Engineer: Which surface does this antibody Fv cover? The target is a DUF2794 domain-containing protein from Alphaproteobacteria.
Target sequence: MSHMNVTRKQTKAFYFSRAELSVILSAYATRVANSDWRDYALDHIANCAIFSIFRHTHEQPLFTIEKHRQKGKDKALFMLRDRQKILFKGTKLSDLISYLHRLPRLVK
Starting design: VH: EVKLVESGGGLVQPGGSLKLSCAASGITLSNHYMSWVRQTPEKRLEWVAYISYDGDLIYYPDTVKGRFTISRDNAKNSLYLQMSSLRSEDTAMYYCARPAYGLSSSSRSAVWGAGTTVTVSS VL: DIQMTQSPSSLSASLGGKVTITCKASQDISFILAWYQHKPGKGPRLLIQYSSTLLPDIPSRFTGSGSGRDYSFSISNLEPEDIAIYYCLQYAGDLTFGGGTQLEIK

Folding the sequences together gives this model.
């Protein structure tokens, strides 16, 4: 009877889980070793958690990994953005990370 | 050398309007999430507006939603808070801020201005 | 909103002593909590982010800890310049501050 109209308590906190953050930081650490990524920041806004990846601390992010709460759905939406567009959308962080690993490296 | 300077505070009657400005130097505001935060006469800190670095995400608490509008002007490296339908409970010191990060791989300081005072009195 | 209950509201202690301030969240905030110091005439100063990570140039006598809903902040070896109001901030959702703790030196 999953269709019964039962009021659920919606959690007000929305963040990357410990496991999700571990996966993101591992992917970040791999690319830092190759000199593409130099800095990161983690921010939280209502219904959205954002991991920003920087080439230089004072520039706009190269990429953001975003976790969005979806209205009326159990699963979060993960997005990868660059400075211009959404590069990936999906409900599995692992798929986003796979996509991210396939992106071309920036060579200095 | 990073500085945030708020201005535009003053005395205003209930129901009135006021626009706060925040001029930044030493940083490019469009690269940062920014907030307006206020300290009440009772010394409580309350968030009043939040804007993402690219402007796509803007949030307000229910206490000010529909009355306050955060915006920015990238050409002037400035952040704004348009306040309308002001109430006595909006009396506070208003700060332009980048309050906290969760994690960072480098030293990223929170940056706060010294504030501008808004007094709403009948 | 995630409610933050900060205790105590005021605190009096001796120079060289240690104080502890607590914040309890109304739900799990997974370490997404900061501690601020606020002195009259200045903007708030961030001391600790992500529950326990000290900002640069913050002395190690400031410490933070906790998990889940329960977080603590301590100052050891109290100095006169530590007189201030201290606030926790959760940023796991909408930003919410604790009610503040006024620290006085007796």
């Amino acid at each position: 009877m999953s269709h019964m109209n039962v009021t659920r308590k919606q959690t007000k906190a929305f963040y990357f889980s410990r496991a999700e953050l571990s996966v993101i930081l591992s992917a970040y650490a791999t690319r830092v070793a190759n000199s593409d990524w130099r800095d990161y920041a983690l921010d939280h806004i209502a219904n959205c958690a954002i991991f920003s990846i920087f080439r230089h601390t004072h520039e706009q992010p190269l990429f953001t990994i975003e976790k969005h709460r979806q209205k009326g759905k159990d699963k979060a939406l993960f997005m990868l953005r660059d400075r211009q567009k959404i590069l990936f959308k999906g409900t599995k962080l692992s798929d986003l990370i796979s996509y991210l690993h396939r992106l071309p490296r920036l060579v200095k | 050398e990073v500085k945030l300077v708020e201005s535009g505070g003053g005395l205003v009657q209930p129901g009135g309007s006021l626009k706060l400005s925040c001029a930044a130097s030493g940083i490019t505001l469009s690269n940062h999430y920014m907030s307006w935060v206020r300290q009440t006469p009772e010394k409580r800190l309350e968030w009043v507006a939040y804007i993402s670095y690219d402007g796509d995400l803007i949030y307000y608490p229910d206490t000010v939603k529909g009355r306050f509008t955060i915006s920015r002007d990238n050409a002037k490296n400035s952040l704004y808070l348009q306040m309308s339908s002001l109430r006595s409970e909006d009396t506070a010191m208003y700060y332009c801020a980048r309050p906290a990060y969760g994690l960072s791989s480098s030293s990223r300081s929170a940056v706060w201005g010294a504030g501008t005072t808004v007094t709403v009195s009948s | 909103d995630i409610q933050m209950t900060q205790s105590p509201s005021s605190l009096s202690a001796s120079l060289g002593g240690k104080v502890t301030i607590t914040c309890k969240a109304s739900q799990d905030i997974s370490f997404i909590l900061a501690w601020y110091q606020h002195k009259p005439g200045k903007g708030p100063r961030l001391l600790i982010q992500y529950s326990s990570t000290l900002l640069p140039d913050i002395p190690s006598r400031f410490t933070g800890s906790g998990s889940g809903r329960d977080y603590s902040f301590s100052i050891s070896n109290l100095e006169p310049e530590d007189i201030a109001i201290y606030y926790c901030l959760q940023y796991a959702g909408d930003l919410t501050f604790g009610g503040g703790t006024q620290l006085e030196i007796k």

Analyst: The heavy chain lies along the strand from D39 to I45 and reaches the loop around H58, while the light chain meets the loop from K12 to Y15. Binder residues carry H: or L:, target residues have no prefix, and numbering is sequential along each chain. Every structure and binding effect here is computed, not measured.

Engineer: What does L:G93H do in CDR-L3?

Analyst: It is predicted to be very harmful. The glycine only grazes H44 and A46, and with histidine no reliable pose emerges. There may be no room for a side chain, or the loop may need glycine's flexibility.

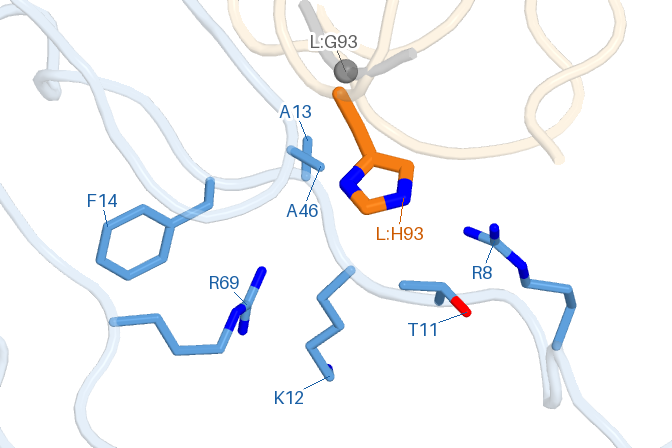
L:G93H near K12, F14 and A46, with old side chains gray, new ones orange and target residues blue. These views use one predicted model apiece and draw its polar contacts as dashes; some don't hold up in repeat predictions, and the text doesn't count them.

Engineer: And H:S104D with L:F31L and L:Y50D?

Analyst: The predicted effect is strongly negative, leaving the pose uncertain. H:S104 in CDR-H3 hydrogen-bonds to the Y40 backbone, and an aspartate there might be repelled by neighboring D39. The light-chain positions make little or no contact, but their share of the blame is unknown.

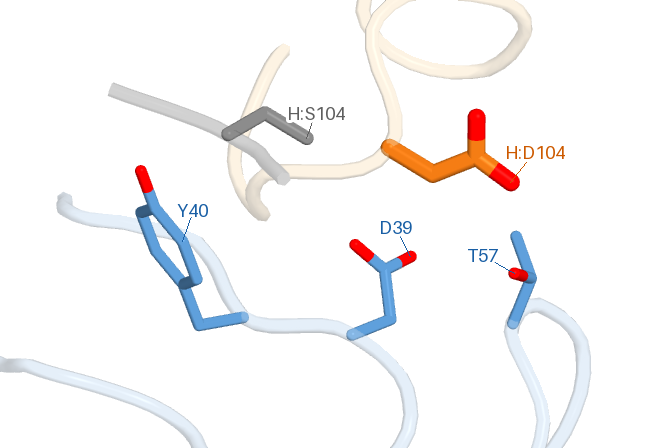
H:S104D overlaid on the earlier pose, beside D39, Y40 and T57.

Engineer: What about H:D56Q plus H:G102S?

Analyst: The calculation favors this mutant, which becomes the incumbent. Serine at H:102 keeps the glycine's backbone hydrogen bond with L42, packs against that residue and adds a hydrogen bond to H44. That plausibly outweighs the salt bridge to R81 that H:D56Q gives up in CDR-H2.

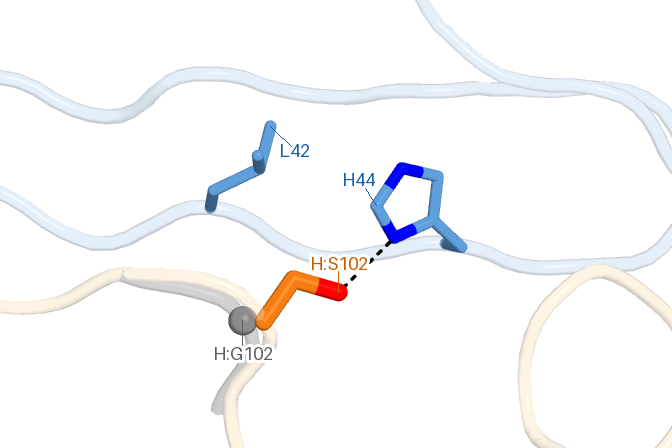
H:G102S with L42 and H44.

Engineer: Building on that, how do L:Q27V, L:S30V and L:G93I fare?

Analyst: This mutant is far less likely to bind, by the model, and has no dependable pose. Valine cannot reproduce the side-chain hydrogen bonds from L:Q27 to the K12 and A13 backbone. The mutant also alters L:S30, which rests on Y15, and again replaces the glycine, so several causes are possible.

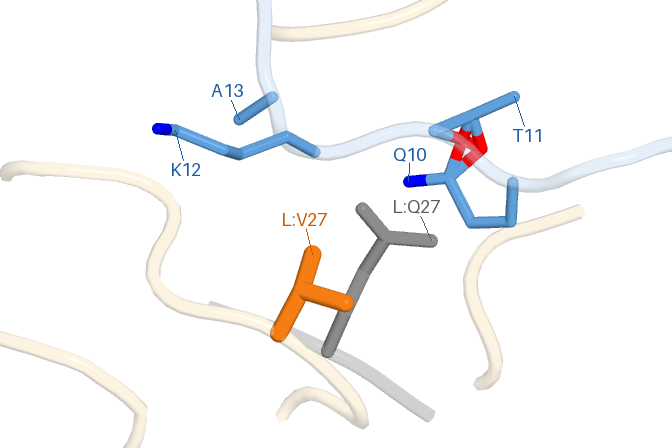
L:Q27V beside the target stretch from Q10 to A13.

Engineer: Suppose we take H:N31K, H:Y101W and L:A92P.

Analyst: They are strongly disfavored by the calculation, and the binder's placement becomes unclear. H:N31 hydrogen-bonds to the T57 and E59 backbone, and H:Y101 lies against A41; larger replacements may not fit. Proline also lacks the amide hydrogen that L:A92 may use in its backbone bond with F14.

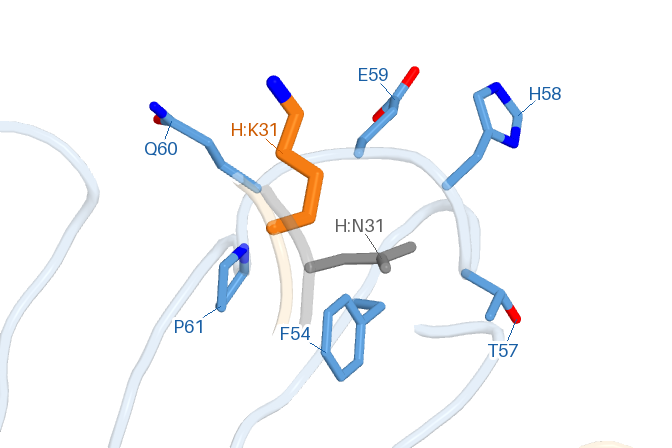
H:N31K with F54 and the loop from T57 to P61.

Engineer: How about H:S107H, H:R108V and L:A92T?

Analyst: Together they are predicted to be very harmful, with no trustworthy pose. In the incumbent, H:S107 hydrogen-bonds to D39, while H:R108 forms a salt bridge with it and packs on F54. Valine offers neither the charge nor the reach, so D39 probably loses support. Threonine adds branching beside the F14 backbone bond.

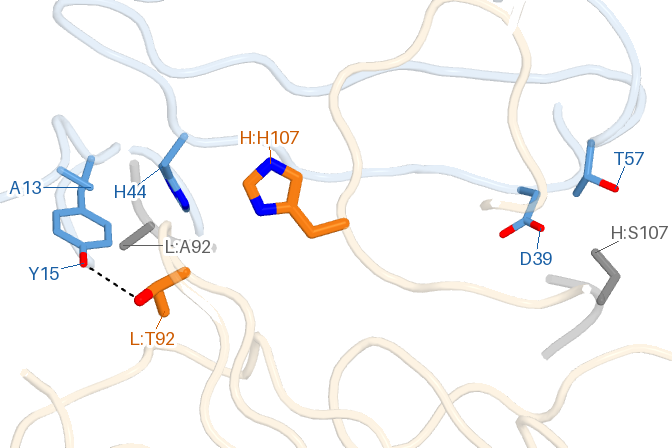
L:A92T and H:S107H with A13, Y15, D39, H44 and T57.

Engineer: What happens with H:S30R, H:N31S and H:A100G?

Analyst: The predicted effect is positive, and all three are carried forward. Serine at H:31 in CDR-H1 still fits against F54, H58 and E59 and bonds to the T57 backbone, though the bond to E59 goes. The arginine only brushes that loop, and the glycine brushes D43. Arginine near acidic E59 could help, but the contacts don't clearly explain the gain.

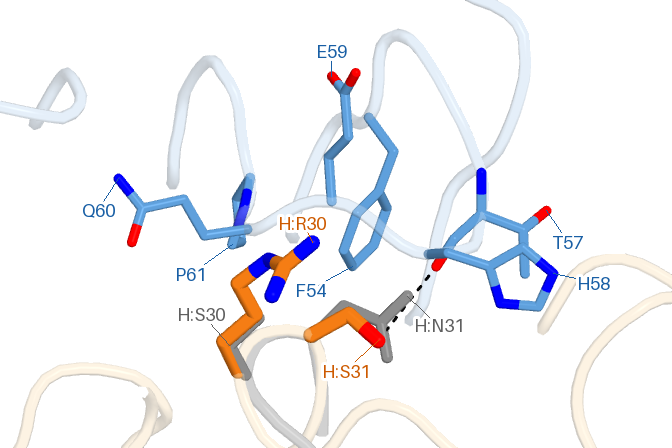
H:N31S and H:S30R near F54 and residues T57 to P61.

Engineer: And H:D54N, H:P99L and L:Y50K?

Analyst: This mutant is more likely to bind, by the model, and takes over as incumbent. None of the old residues has a steady target contact, and among the new ones only H:N54 does, bonding to the R83 backbone. A neutral amide may sit better near D82 than an acid. Elsewhere H:R30 settles onto E59 and Q60, and H:L57 onto I50, although H:R98 loses a salt bridge with D43 and H:R108 its bond to T57.

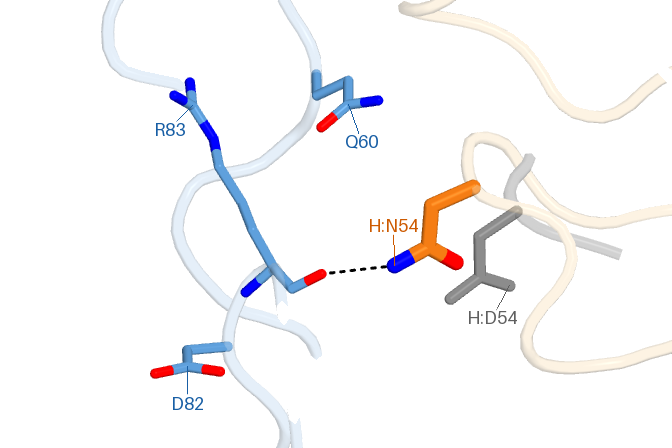
H:D54N with Q60, D82 and R83.

Engineer: What is the verdict on H:S31R, H:L57F and L:G93L?

Analyst: The calculation strongly disfavors them and finds no convincing pose. Each enlarges a residue at the interface: H:S31 against F54 and H58, H:L57 against I50, and L:G93 beside H44 to A46. Crowding is a reasonable guess, especially as histidine alone is so costly at L:93.

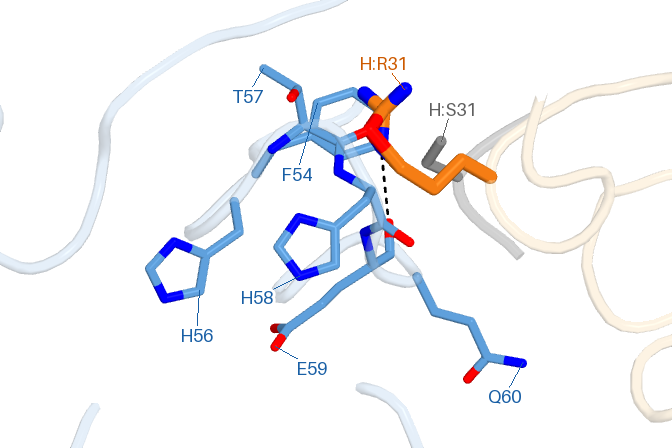
H:S31R with F54 and residues H56 to Q60.

Engineer: What does L:L95P do by itself?

Analyst: It is predicted to be helpful, so it joins the incumbent. The leucine has no lasting target contact and the proline just grazes I45, while H:R108 regains its bond to the T57 backbone. The benefit may be indirect, with proline stiffening CDR-L3 in a suitable shape.

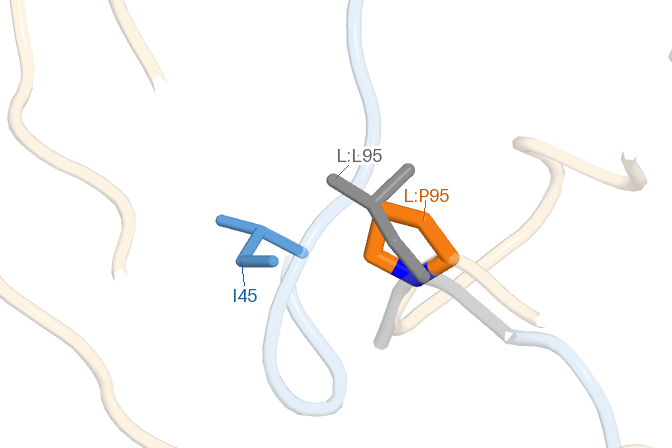
L:L95P next to I45.

Engineer: How do H:Y53Q, H:R108I and L:Y91H compare?

Analyst: Their predicted effect is sharply negative, and the pose is unresolved. H:Y53 hydrogen-bonds to S52 and lays its ring on P61, which glutamine would mimic poorly. Isoleucine cannot supply the arginine's D39 salt bridge or T57 bond. L:Y91 has only a glancing contact with H44.

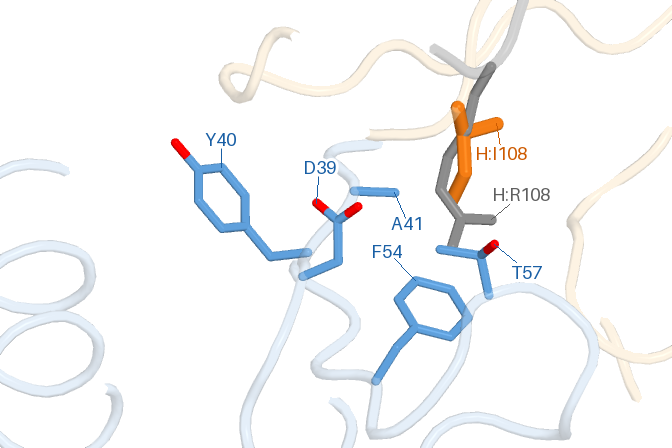
H:R108I with D39, Y40, A41, F54 and T57.

Engineer: What about H:S102Q, H:S104I and L:I32V?

Analyst: The mutant is less likely to bind, by the model. Glutamine keeps the backbone pairing with L42 and the bond to H44, but loses the serine's extra bond to the L42 backbone. H:I104 packs on A41 as the serine does. The shorter valine leaves Y15, and backbone bonds from L:D28 and L:I29 to Y15 vanish too, suggesting a looser light-chain hold.

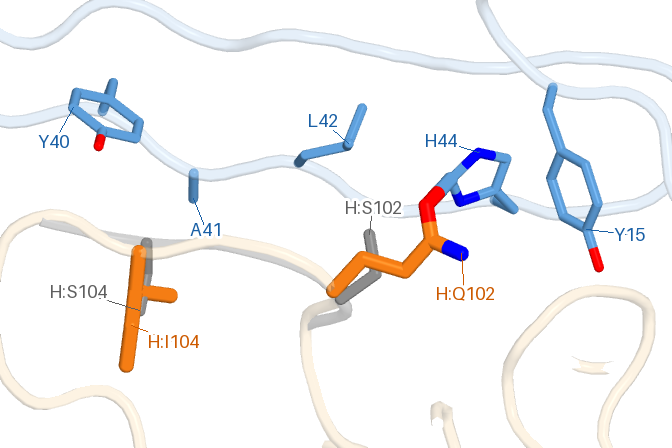
H:S102Q and H:S104I with Y15, Y40, A41, L42 and H44.

Engineer: And H:S102R, H:S105K and L:Y91R?

Analyst: These are disfavored by the calculation. The pose shifts, and H:R102 trades its bonds with L42 and H44 for a salt bridge with D39 and contacts with A41, F54 and T57. H:K105 loses the serine's hold on D39 and Y40, while L:R91 bonds to the H44 backbone. The new contacts apparently cannot replace close hydrogen bonding along the strand.

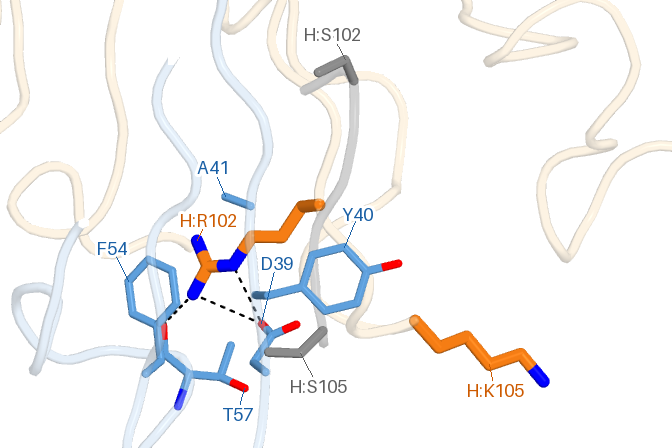
H:S102R and H:S105K near D39, Y40 and F54, with the old binder overlaid on the new pose.

Engineer: What comes of H:S106T, H:R108N and L:A92Q?

Analyst: They are predicted to be severely harmful, with no credible pose. H:S106 bonds to D39 through both backbone and side chain, which an added methyl could disturb. Asparagine is polar, but too short and uncharged to stand in for arginine. Glutamine may crowd Y15, where L:A92 now packs.

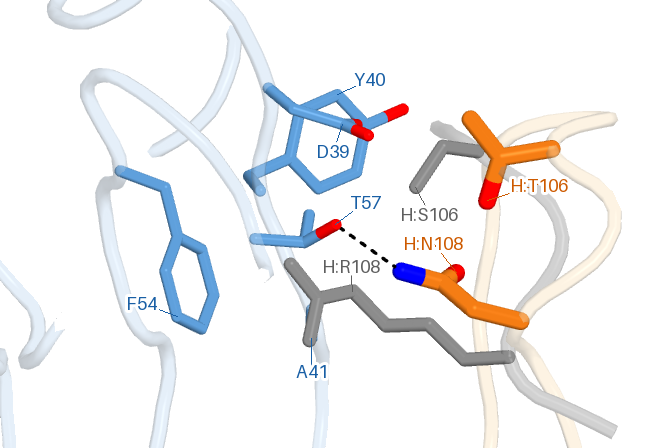
H:R108N and H:S106T around D39, A41, F54 and T57.

Engineer: How does L:Q27S with L:D94M fare?

Analyst: The predicted effect is strongly negative. Serine merely skims the loop where L:Q27 bonds to the T11 and A13 backbone. Methionine packs on A46 but loses the aspartate's bond to its backbone. Some contacts appear elsewhere, yet H:N54 leaves R83 and H:L103 leaves L21. Packing seems a poor substitute for these polar anchors.

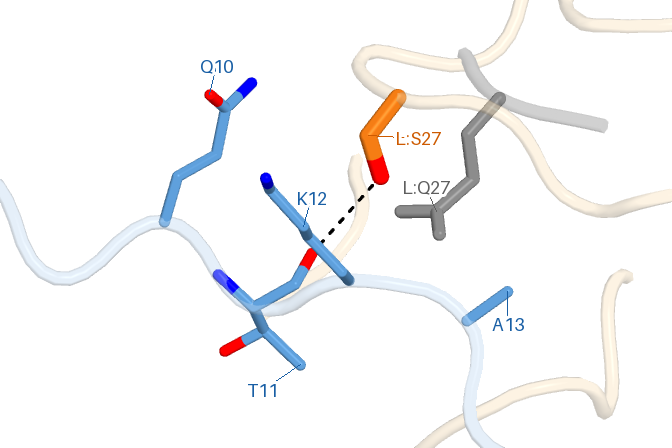
L:Q27S beside Q10, T11, K12 and A13.

Engineer: What about H:Y33D, H:Y59W and H:R108V?

Analyst: By the model, this mutant is much less likely to bind, and its pose is indeterminate. H:Y33 packs on D43, so aspartate would put like charges together. Tryptophan may be too bulky where H:Y59 covers I45 and A46, and valine again removes the charge that pairs with D39.

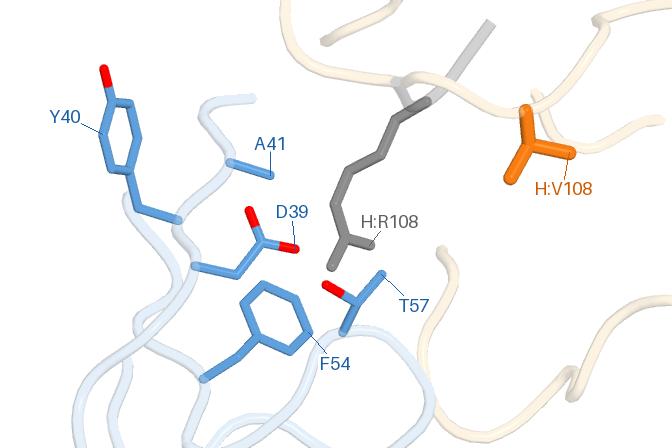
H:R108V overlaid on the earlier pose, with D39, A41, F54 and T57.

Engineer: And H:Y53R, H:S102E and L:I32R?

Analyst: The calculation heavily disfavors them, yielding no settled pose. Long, charged side chains replace the ring on S52 and P61, the serine bonded to L42 and H44, and the isoleucine on Y15. Any of these could be a poor fit.

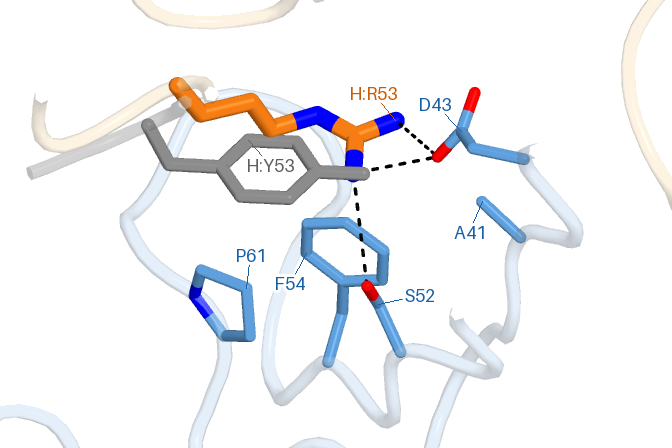
H:Y53R with A41, D43, S52, F54 and P61.

Engineer: Which design comes out best, and what does this target want?

Analyst: The incumbent carries H:S30R, H:N31S, H:D54N, H:D56Q, H:P99L, H:A100G, H:G102S, L:Y50K and L:L95P. The calculation strongly favors it over the start and is confident of its interface.
Final design: VH: EVKLVESGGGLVQPGGSLKLSCAASGITLRSHYMSWVRQTPEKRLEWVAYISYNGQLIYYPDTVKGRFTISRDNAKNSLYLQMSSLRSEDTAMYYCARLGYSLSSSSRSAVWGAGTTVTVSS VL: DIQMTQSPSSLSASLGGKVTITCKASQDISFILAWYQHKPGKGPRLLIQKSSTLLPDIPSRFTGSGSGRDYSFSISNLEPEDIAIYYCLQYAGDPTFGGGTQLEIK

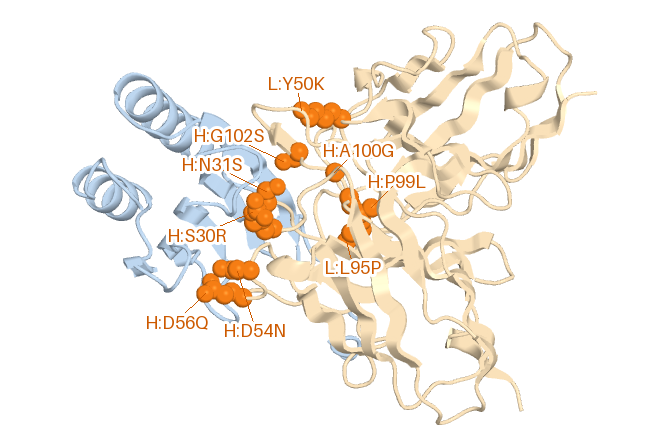
The final complex, target pale blue and binder pale orange, with changed side chains as orange spheres.

Analyst: The predictions favor a CDR-H3 that hydrogen-bonds along the strand from D39 to H44, with small serines at H:102, H:105 and H:106, leucine at H:103 against L21, Y40 and L42, and arginine at H:108 pairing with D39. Around it they favor tyrosines at H:33, H:53, H:59 and H:101, a small polar H:31, and neutral amides at H:54 and H:56 for the R83 and Q84 backbone. In the light chain, they favor L:Q27 and L:D94 bonding to target backbone, L:I32 and a compact L:A92 against Y15, glycine at L:93 and proline at L:95.

They argue against bulk at L:93, acids facing D39 or D43, and giving up H:R108 or the polar anchors. Only L:G93H and L:L95P appear alone, so the other preferences are inferred from combined mutations and modelled contacts.